Substitutions in a minibinder against the trigger factor FKBP-type domain

The target was the FKBP-type PPIase domain of trigger factor from Nitratiruptor sp.

Target sequence: GDLVVIDFKGTLEDGSEIEGGSAQNFELRLGSGQFIPGFEEQVEGMKKGETKTIEVTFPEDYPNKELAGKKANFEVTLHTIKEKEKI

Starting minibinder: SELRRALRVLRNGLEALENMMRMSPRKLSKVVKYLRFFMQMAKRYISPRDLRETYRLIERGEAREAVRRMYRVFRRQYEYIRRRYERARRAQ

Predicted structure:
């Protein structure tokens, strides 16, 4: 999948910010499976410059116990879509 | 403060890594993919070399060693930041 450059900011259902749950200019390869379930699917189809709030649920087996099993909202801004680089 | 925030991020990371180190091989193989997300969120505390080396371990299927390496990295960074925080607090 494509490499996208996004900002994201995560909050739990109670409105509290997730520590370490935000980033700017984060590079994500869509379809890689490296993000929590539901995240990449909701970013797919976003247009350059679009901001969207997505809802995800951290897996129950997520290594950080403070987040495991919890719902979170991520405000995502897509900056750039980069095609795969070749050599 | 920035130092206090860094300590919270690193402490949360250490707890997650400790949990991963206690997992059975089967469970670890299921969750190791989240290590990449975890490393990206904490990228500012991880040297480029450590990122590359840990990614290589994951790609080779050496999940336990990747987790152990990242644990050592986070522990080192945590102690470094903790000492700076304590010095700043005493200097007031």
């Amino acid at each position: 999948g494509d490499l996208v450059v996004i900002d994201f900011k995560g909050t739990l259902e109670d409105g509290s910010e997730i520590e370490g749950g935000s980033a700017q200019n984060f590079e994500l390869r869509l379809g890689s499976g490296q993000f929590i379930p539901g995240f990449e699917e909701q970013v797919e189809g976003m247009k350059k410059g679009e901001t969207k709030t997505i809802e995800v649920t951290f897996p129950e087996d997520y290594p950080n116990k403070e987040l495991a099993g919890k719902k979170a909202n991520f405000e995502v801004t897509l900056h750039t879509i980069k095609e795969k680089e070749k050599i | 403060s920035e130092l206090r925030r860094a300590l919270r991020v690193l402490r949360n990371g250490l707890e997650a890594l400790e949990n991963m180190m206690r997992m059975s091989p089967r469970k670890l193989s299921k969750v190791v993919k989240y290590l990449r997300f975890f490393m990206q969120m904490a990228k500012r505390y991880i040297s480029p070399r450590d990122l590359r080396e840990t990614y290589r371990l994951i790609e080779r299927g050496e999940a336990r060693e990747a987790v152990r390496r990242m644990y050592r990295v986070f522990r080192r960074q945590y102690e470094y930041i903790r000492r700076r925080y304590e010095r700043a607090r005493r200097a007031q």

All structures and binding effects described here were predicted by computation, and none was measured.

Trial 1 changed binder arginine 36 to serine, phenylalanine 37 to histidine and glutamine 40 to tryptophan, all in helix 3. The combination was predicted to be deleterious. Neither the starting design nor the variant could be placed reliably on the target, so no contact explained the difference. The starting design remained the current lead.

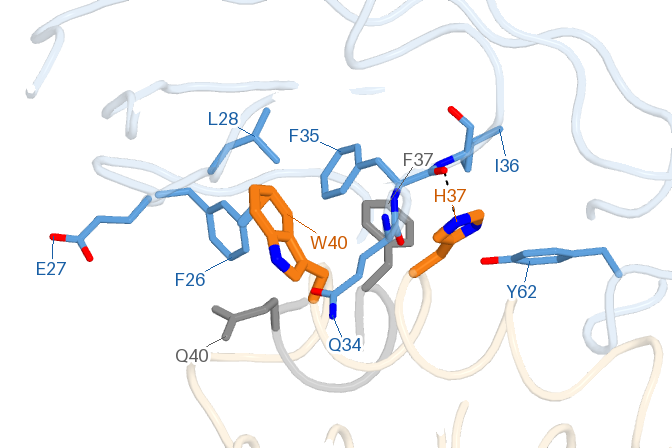
Binder phenylalanine 37 to histidine and glutamine 40 to tryptophan with target Phe26, Phe35 and Ile36, showing old side chains in gray, new ones in orange and target residues in blue. The close-ups each come from a single predicted structure, whose polar contacts are dashed; some don't hold up in repeat predictions, and the text doesn't count them.

Trial 2 made a single substitution in helix 3, arginine 36 to lysine, which was predicted to be neutral. The positive charge was preserved and the binding mode stayed uncertain. The lysine was not kept.

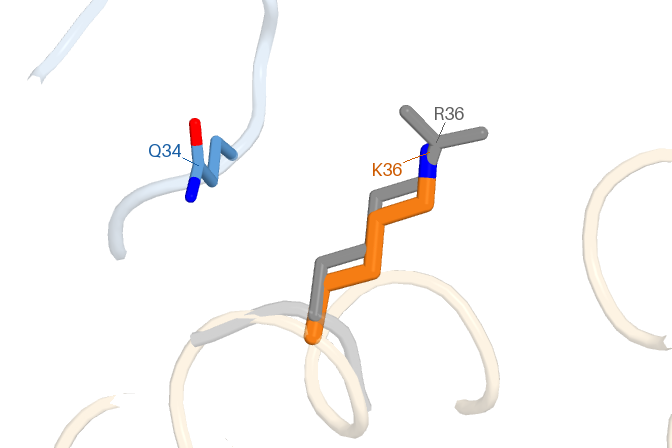
Binder arginine 36 to lysine, with target Gln34.

In trial 3, lysine 30 to arginine in helix 2 was combined with arginine 36 to alanine and phenylalanine 37 to tryptophan in helix 3. The variant performed about as well as the current lead in silico and was set aside. With neither design convincingly docked, the tie said little about what these positions could tolerate within an interface.

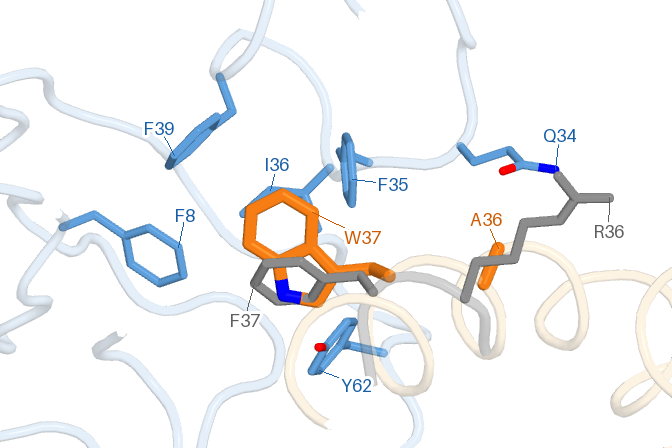
Binder phenylalanine 37 to tryptophan and arginine 36 to alanine, with target Phe8, Gln34, Phe35 and Ile36.

Trial 4 took arginine 8 to proline in helix 1, lysine 30 to leucine in helix 2, and tyrosine 34 to isoleucine in the loop before helix 3. This design underperformed in silico and was dropped. Proline tends to disrupt helices and may have contributed, but there were no dependable contacts to interpret.

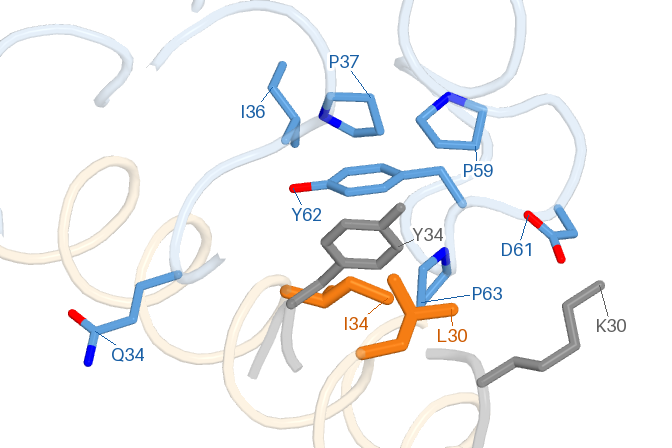
Binder tyrosine 34 to isoleucine and lysine 30 to leucine, with target Pro37, Pro59, Asp61 and Tyr62.

Trial 5 paired valine 31 to glutamate in helix 2 with phenylalanine 37 to methionine in helix 3. The predicted effect was deleterious, and both were discarded. One added a charge and the other removed an aromatic ring, but the placement remained too uncertain to implicate either.

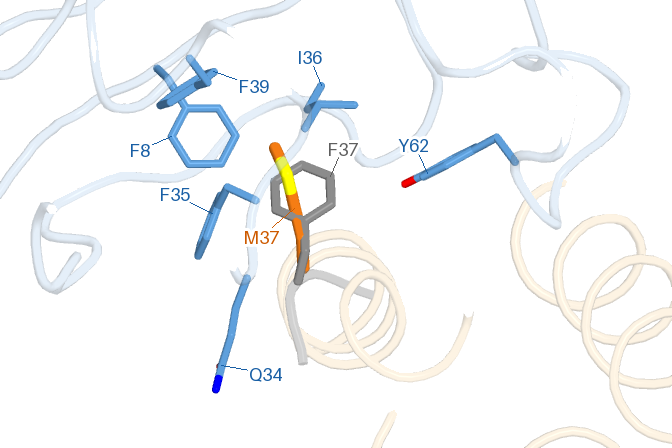
Binder phenylalanine 37 to methionine, with target Phe8, Phe35, Ile36 and Phe39.

Trial 6 tested alanine 16 to tryptophan in helix 1, and the change was predicted to be neutral. The much larger side chain did not settle the binder onto the target, so alanine stayed.

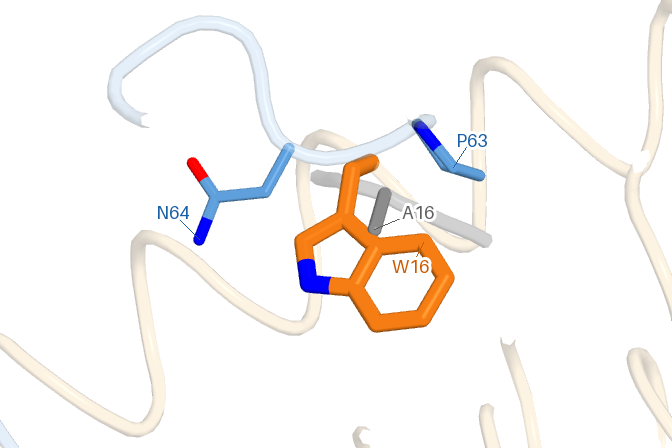
Binder alanine 16 to tryptophan, with target Pro63 and Asn64.

Trial 7 changed the same residue, alanine 16, to arginine. It underperformed the current lead in silico and was not retained. Size alone seemed an unlikely cause, since tryptophan had been tolerated, and no reliable structure showed whether charge mattered.

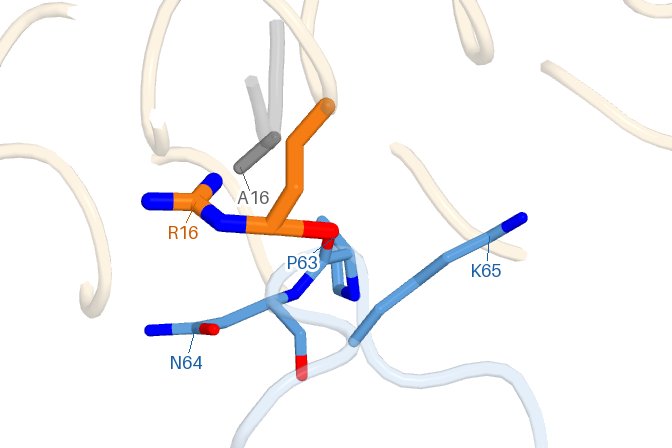
Binder alanine 16 to arginine, with target Pro63, Asn64 and Lys65.

For trial 8, methionine 20 to tyrosine in helix 1 accompanied tyrosine 34 to glutamate in the loop. Together they were predicted to be deleterious. The binding mode was again unresolved, leaving the loss unexplained and the starting design in place.

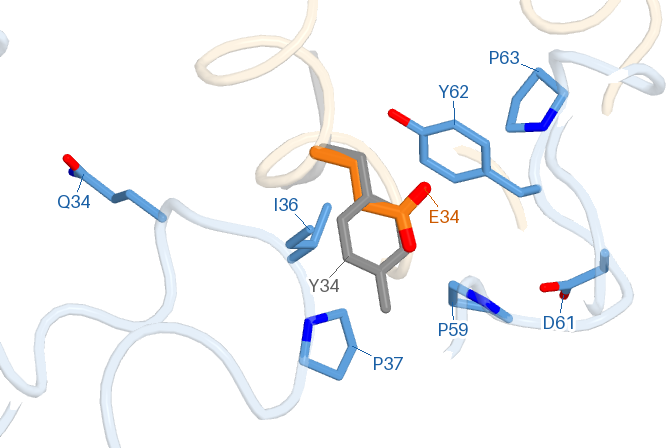
Binder tyrosine 34 to glutamate, with target Pro37, Pro59, Asp61 and Tyr62.

Trial 9 changed lysine 33 to histidine at the end of helix 2. The variant outperformed the starting design by a wide margin in silico and became the current lead. The binder now adopted a well-defined position on the target, although His33 itself only grazed target Gly33 and Gln34. Such light contact did not account for so large a gain. A compact, mostly uncharged ring may have fitted beside this target loop more easily than a long, charged lysine.

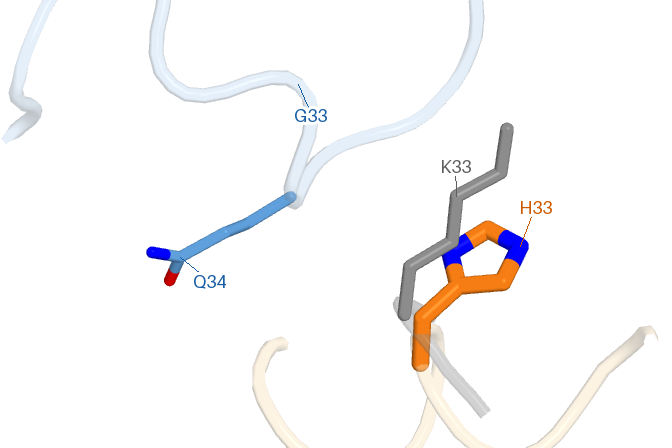
Binder lysine 33 to histidine, with target Gly33 and Gln34.

Trial 10 introduced lysine 27 to histidine in helix 2 and glutamine 40 to histidine in helix 3. The pair was predicted to be strongly deleterious and was rejected. In the current lead, binder Gln40 lay against target Phe26 and hydrogen-bonded to the backbone of target Glu27, while binder Lys27 made no consistent contact. The variant lost its defined binding mode, and the effects of the two substitutions could not be separated.

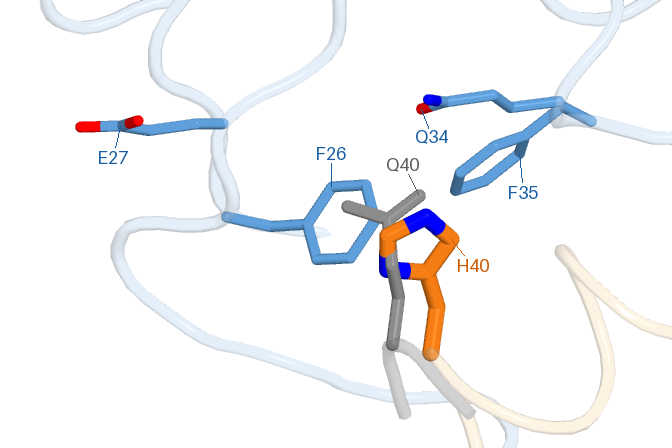
Binder glutamine 40 to histidine, with target Phe26, Glu27, Gln34 and Phe35.

Trial 11 combined asparagine 19 to tyrosine in helix 1 with leucine 35 to histidine and glutamine 40 to histidine in helix 3. The set was predicted to be beneficial, and all three entered the current lead. Binder Asn19 had hydrogen-bonded to the backbone of target Pro63 and touched target Lys65, whereas Tyr19 gave up that bond and rested on both residues. Binder Leu35 had lacked a persistent contact, but His35 lay against target Gln34 and formed a backbone-to-backbone hydrogen bond with it. Binder His40 kept the contact with target Phe26, added target Phe8 and Ala23, and hydrogen-bonded to the backbone of target Ser22 instead of Glu27. A flat ring with polar nitrogens plausibly suited this mix of aromatic side chains and exposed backbone.

The binder also shifted on the target. Its Lys27 reached target Asp61, and its His33 settled against target Gly33 and hydrogen-bonded to the backbone of target Ser32. Packing was lost between binder Arg8 and target Glu19, binder Val31 and target Asp61, and binder Tyr34 and target Pro63. No single substitution could be credited, but His40 was evidently acceptable here, suggesting that the loss in trial 10 involved His27 or that particular pairing.

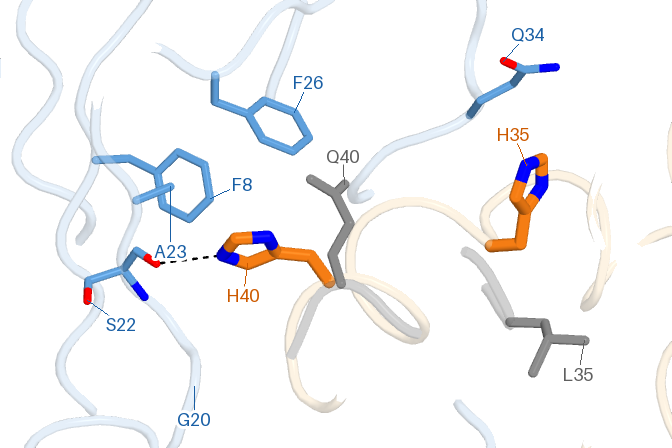
Binder glutamine 40 to histidine and leucine 35 to histidine, with the old binder laid onto the new pose and target Phe8, Ser22, Ala23, Phe26 and Gln34 drawn.

Trial 12 tested tyrosine 34 to isoleucine by itself. It underperformed severely in silico, so tyrosine was retained. From the binder's loop, Tyr34 had nestled against target Pro37, Pro59 and Tyr62 and hydrogen-bonded to target Asp61. With isoleucine, the complex could no longer be modelled with confidence. Aromatic rings pack well against prolines, and a shorter, branched side chain with no hydroxyl probably could neither cover that surface nor supply the polar contact.

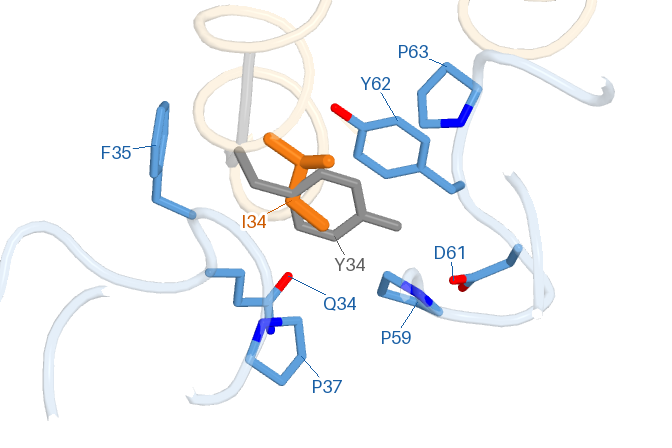
Binder tyrosine 34 to isoleucine, with target Pro37, Pro59, Asp61 and Tyr62.

Trial 13 changed lysine 27 to glutamine in helix 2, along with phenylalanine 37 to histidine and methionine 41 to leucine in helix 3. The result was predicted to be highly deleterious, and the current lead stood. Binder Phe37 had occupied a hydrophobic pocket formed by target Phe8, Gly21, Phe35, Ile36, Phe58 and Phe74. Binder Lys27 had touched target Asp61, and binder Met41 had rested on target Gly20 and Leu67. The variant had no reliable placement. Burying a polar histidine among phenylalanines was a likely cost, though the other substitutions may have added to it.

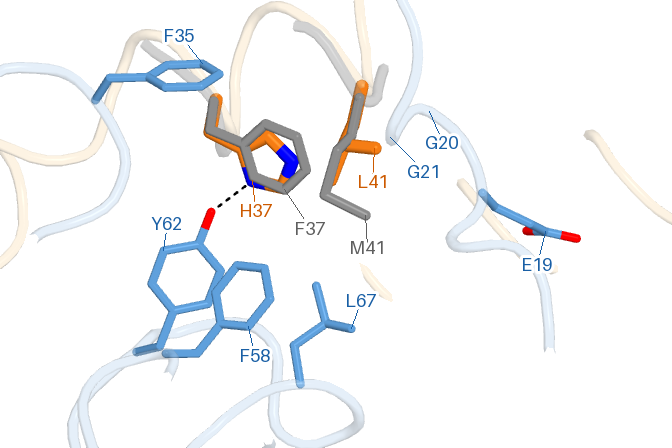
Binder phenylalanine 37 to histidine and methionine 41 to leucine, with target Gly20, Phe35, Phe58 and Leu67.

Trial 14 stayed within helix 3, taking arginine 36 to leucine, phenylalanine 37 to methionine and methionine 41 to proline. The design fell far below the current lead in silico and was abandoned. Binder Arg36 had lain along target Phe26, Gln34 and Phe35, hydrogen-bonding to the backbone of target Glu27 and, through its own backbone, to that of target Gln34. The defined binding mode disappeared, and each substitution offered a possible reason. Leucine lacked a polar tip, methionine lacked a ring for the pocket, and proline could have distorted the helix.

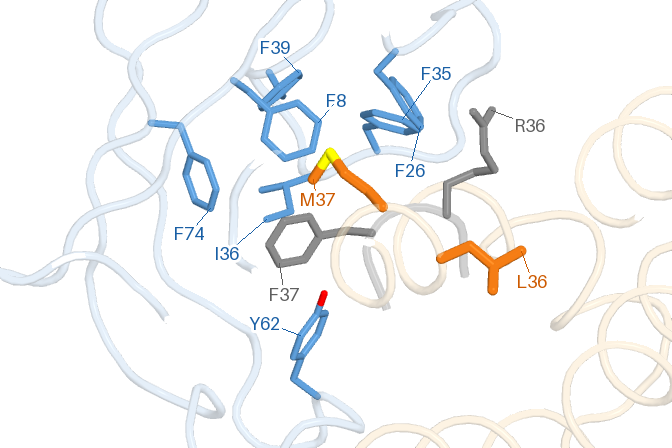
Binder phenylalanine 37 to methionine and arginine 36 to leucine, with target Phe8, Phe26, Phe35 and Phe74.

Trial 15 altered helix 1 with arginine 8 to serine, alanine 16 to valine and methionine 20 to glutamate. These were predicted to be strongly deleterious as a group, and none was kept. Binder Arg8 had formed a salt bridge with target Glu19, while binder Ala16 and Met20 both pressed on target Pro63. The variant did not dock convincingly. Serine could not replace the salt bridge, valine is less favorable in helices, and glutamate brought charge to a nonpolar contact, so any of them might have contributed.

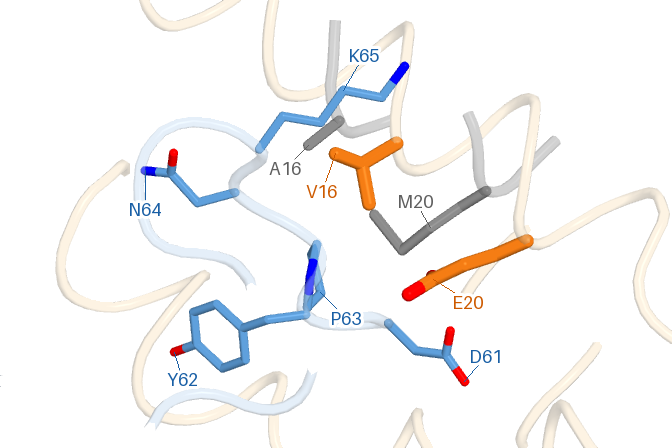
Binder alanine 16 to valine and methionine 20 to glutamate, with target Asp61, Pro63 and Asn64.

Trial 16 joined valine 9 to isoleucine in helix 1 with methionine 41 to arginine in helix 3. This variant outperformed the current lead in silico and replaced it. Binder Val9 had only brushed target Glu19, and the longer Ile9 packed against it. Binder Arg41 kept methionine's contact with target Gly20 and gave up the one with target Leu67, while adding a hydrogen bond to the backbone of target Glu19 and a salt bridge with target Glu66. Binder Ala16 and Phe38 also gained contact with target Asn64. A long, positively charged side chain appeared well matched to these acidic loops, although its contribution was not separated from that of Ile9.

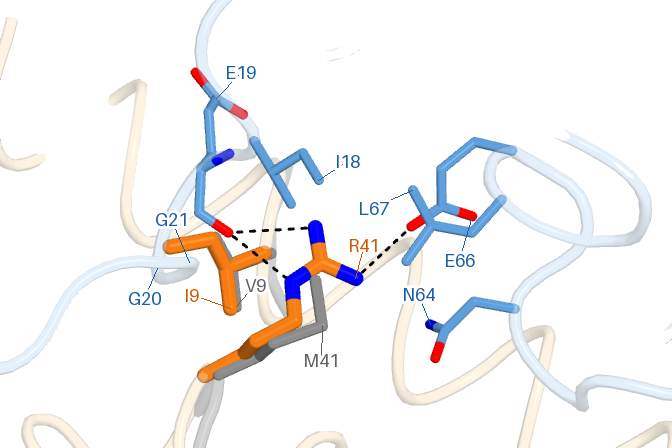
Binder methionine 41 to arginine and valine 9 to isoleucine, with target Glu19, Gly20, Glu66 and Leu67.

Trial 17 changed arginine 8 to isoleucine in helix 1, and arginine 36 to glutamine and histidine 40 to methionine in helix 3. A large deleterious effect was predicted, and the current lead was unchanged. The binder remained docked, but its Ile8 made no lasting contact in place of the salt bridge to target Glu19. Binder Gln36 preserved the contacts with target Gln34 and Phe35 but lost target Phe26 and the backbone bond to target Glu27. Binder Met40 still touched target Phe8 and Phe26 but lost target Ala23 and the backbone bond to target Ser22. Elsewhere, binder Tyr34 lost its hydrogen bond to target Asp61, while binder His33 gained one to the backbone of target Gly33. The pattern suggested that the polar contacts around the pocket mattered collectively.

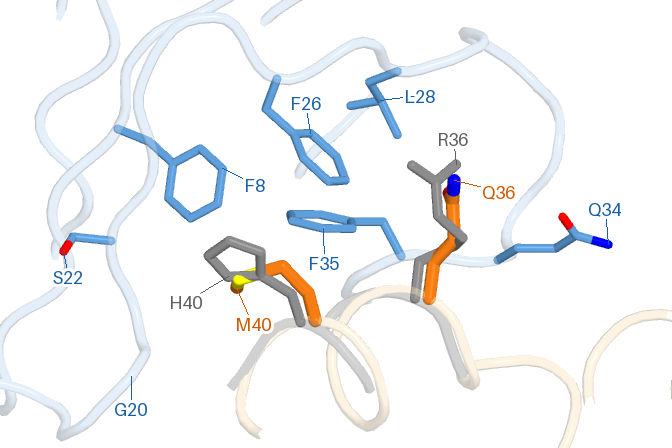
Binder histidine 40 to methionine and arginine 36 to glutamine, with target Phe8, Ser22, Phe26 and Gln34.

Trial 18 made the substitutions isoleucine 9 to leucine in helix 1, methionine 23 to glycine in the following loop, and phenylalanine 37 to tryptophan in helix 3. The design underperformed greatly in silico and was discarded. Binder Ile9 had packed against target Glu19, Met23 had only skimmed target Asp61, and Phe37 had filled the hydrophobic pocket. No dependable placement survived. Tryptophan may have been too bulky for the pocket, and glycine may have loosened the loop. The neutral result with tryptophan in trial 3 offered little guidance, because that comparison had no defined interface to lose.

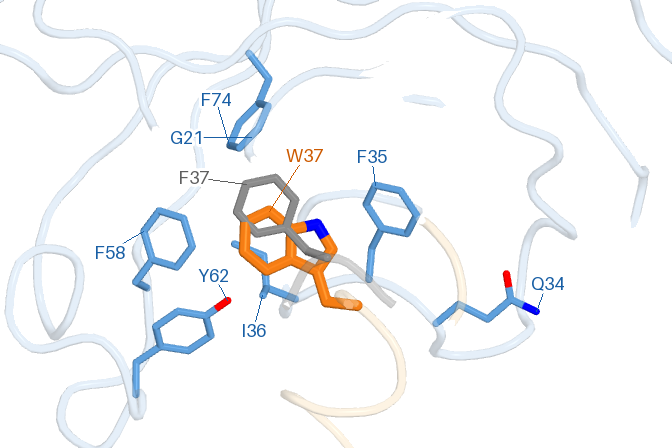
Binder phenylalanine 37 to tryptophan, with target Gly21, Phe35, Ile36, Phe58 and Phe74.

The best design overall came from trial 16. It carried Ile9, Tyr19, His33, His35, His40 and Arg41, far outperformed the starting design in silico, and had a confidently predicted interface.

Final minibinder: SELRRALRILRNGLEALEYMMRMSPRKLSKVVHYHRFFMHRAKRYISPRDLRETYRLIERGEAREAVRRMYRVFRRQYEYIRRRYERARRAQ

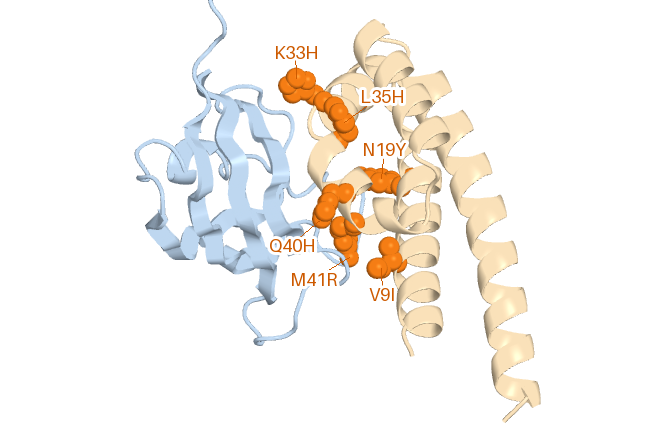
The whole final complex, with the target in pale blue, the binder in pale orange and the side chains that differ from the start as orange spheres.

For this target, the predictions favored an aromatic center surrounded by polar contacts. Phenylalanine at binder position 37 filled the pocket lined by target Phe8, Phe35, Ile36, Phe58 and Phe74, and tyrosine at binder position 34 covered target Pro37, Pro59 and Tyr62 while bonding to target Asp61. Histidine at binder position 33, beside the target's Ser32 to Gln34 loop, gave the only gain traced to a single substitution. Binder Arg36 and His40 combined packing on target Phe26 with hydrogen bonds to target backbone, and binder His35 lay against target Gln34. The favored design met the target's acidic residues with positive charges, pairing binder Arg8, Lys30 and Arg41 with target Glu19, Asp61 and Glu66, respectively. It also laid the uncharged binder residues Ala16, Tyr19, Met20 and Val31 against target Pro63.

The clearest substitution to avoid was tyrosine 34 to isoleucine, which was predicted to be strongly deleterious on its own. Once the binder had a defined interface, the predictions also disfavored designs that replaced its Phe37, removed its arginines at 8 or 36, put glutamate against target Pro63, or placed proline in a helix. Those changes were tested in combinations, so their individual costs remained uncertain.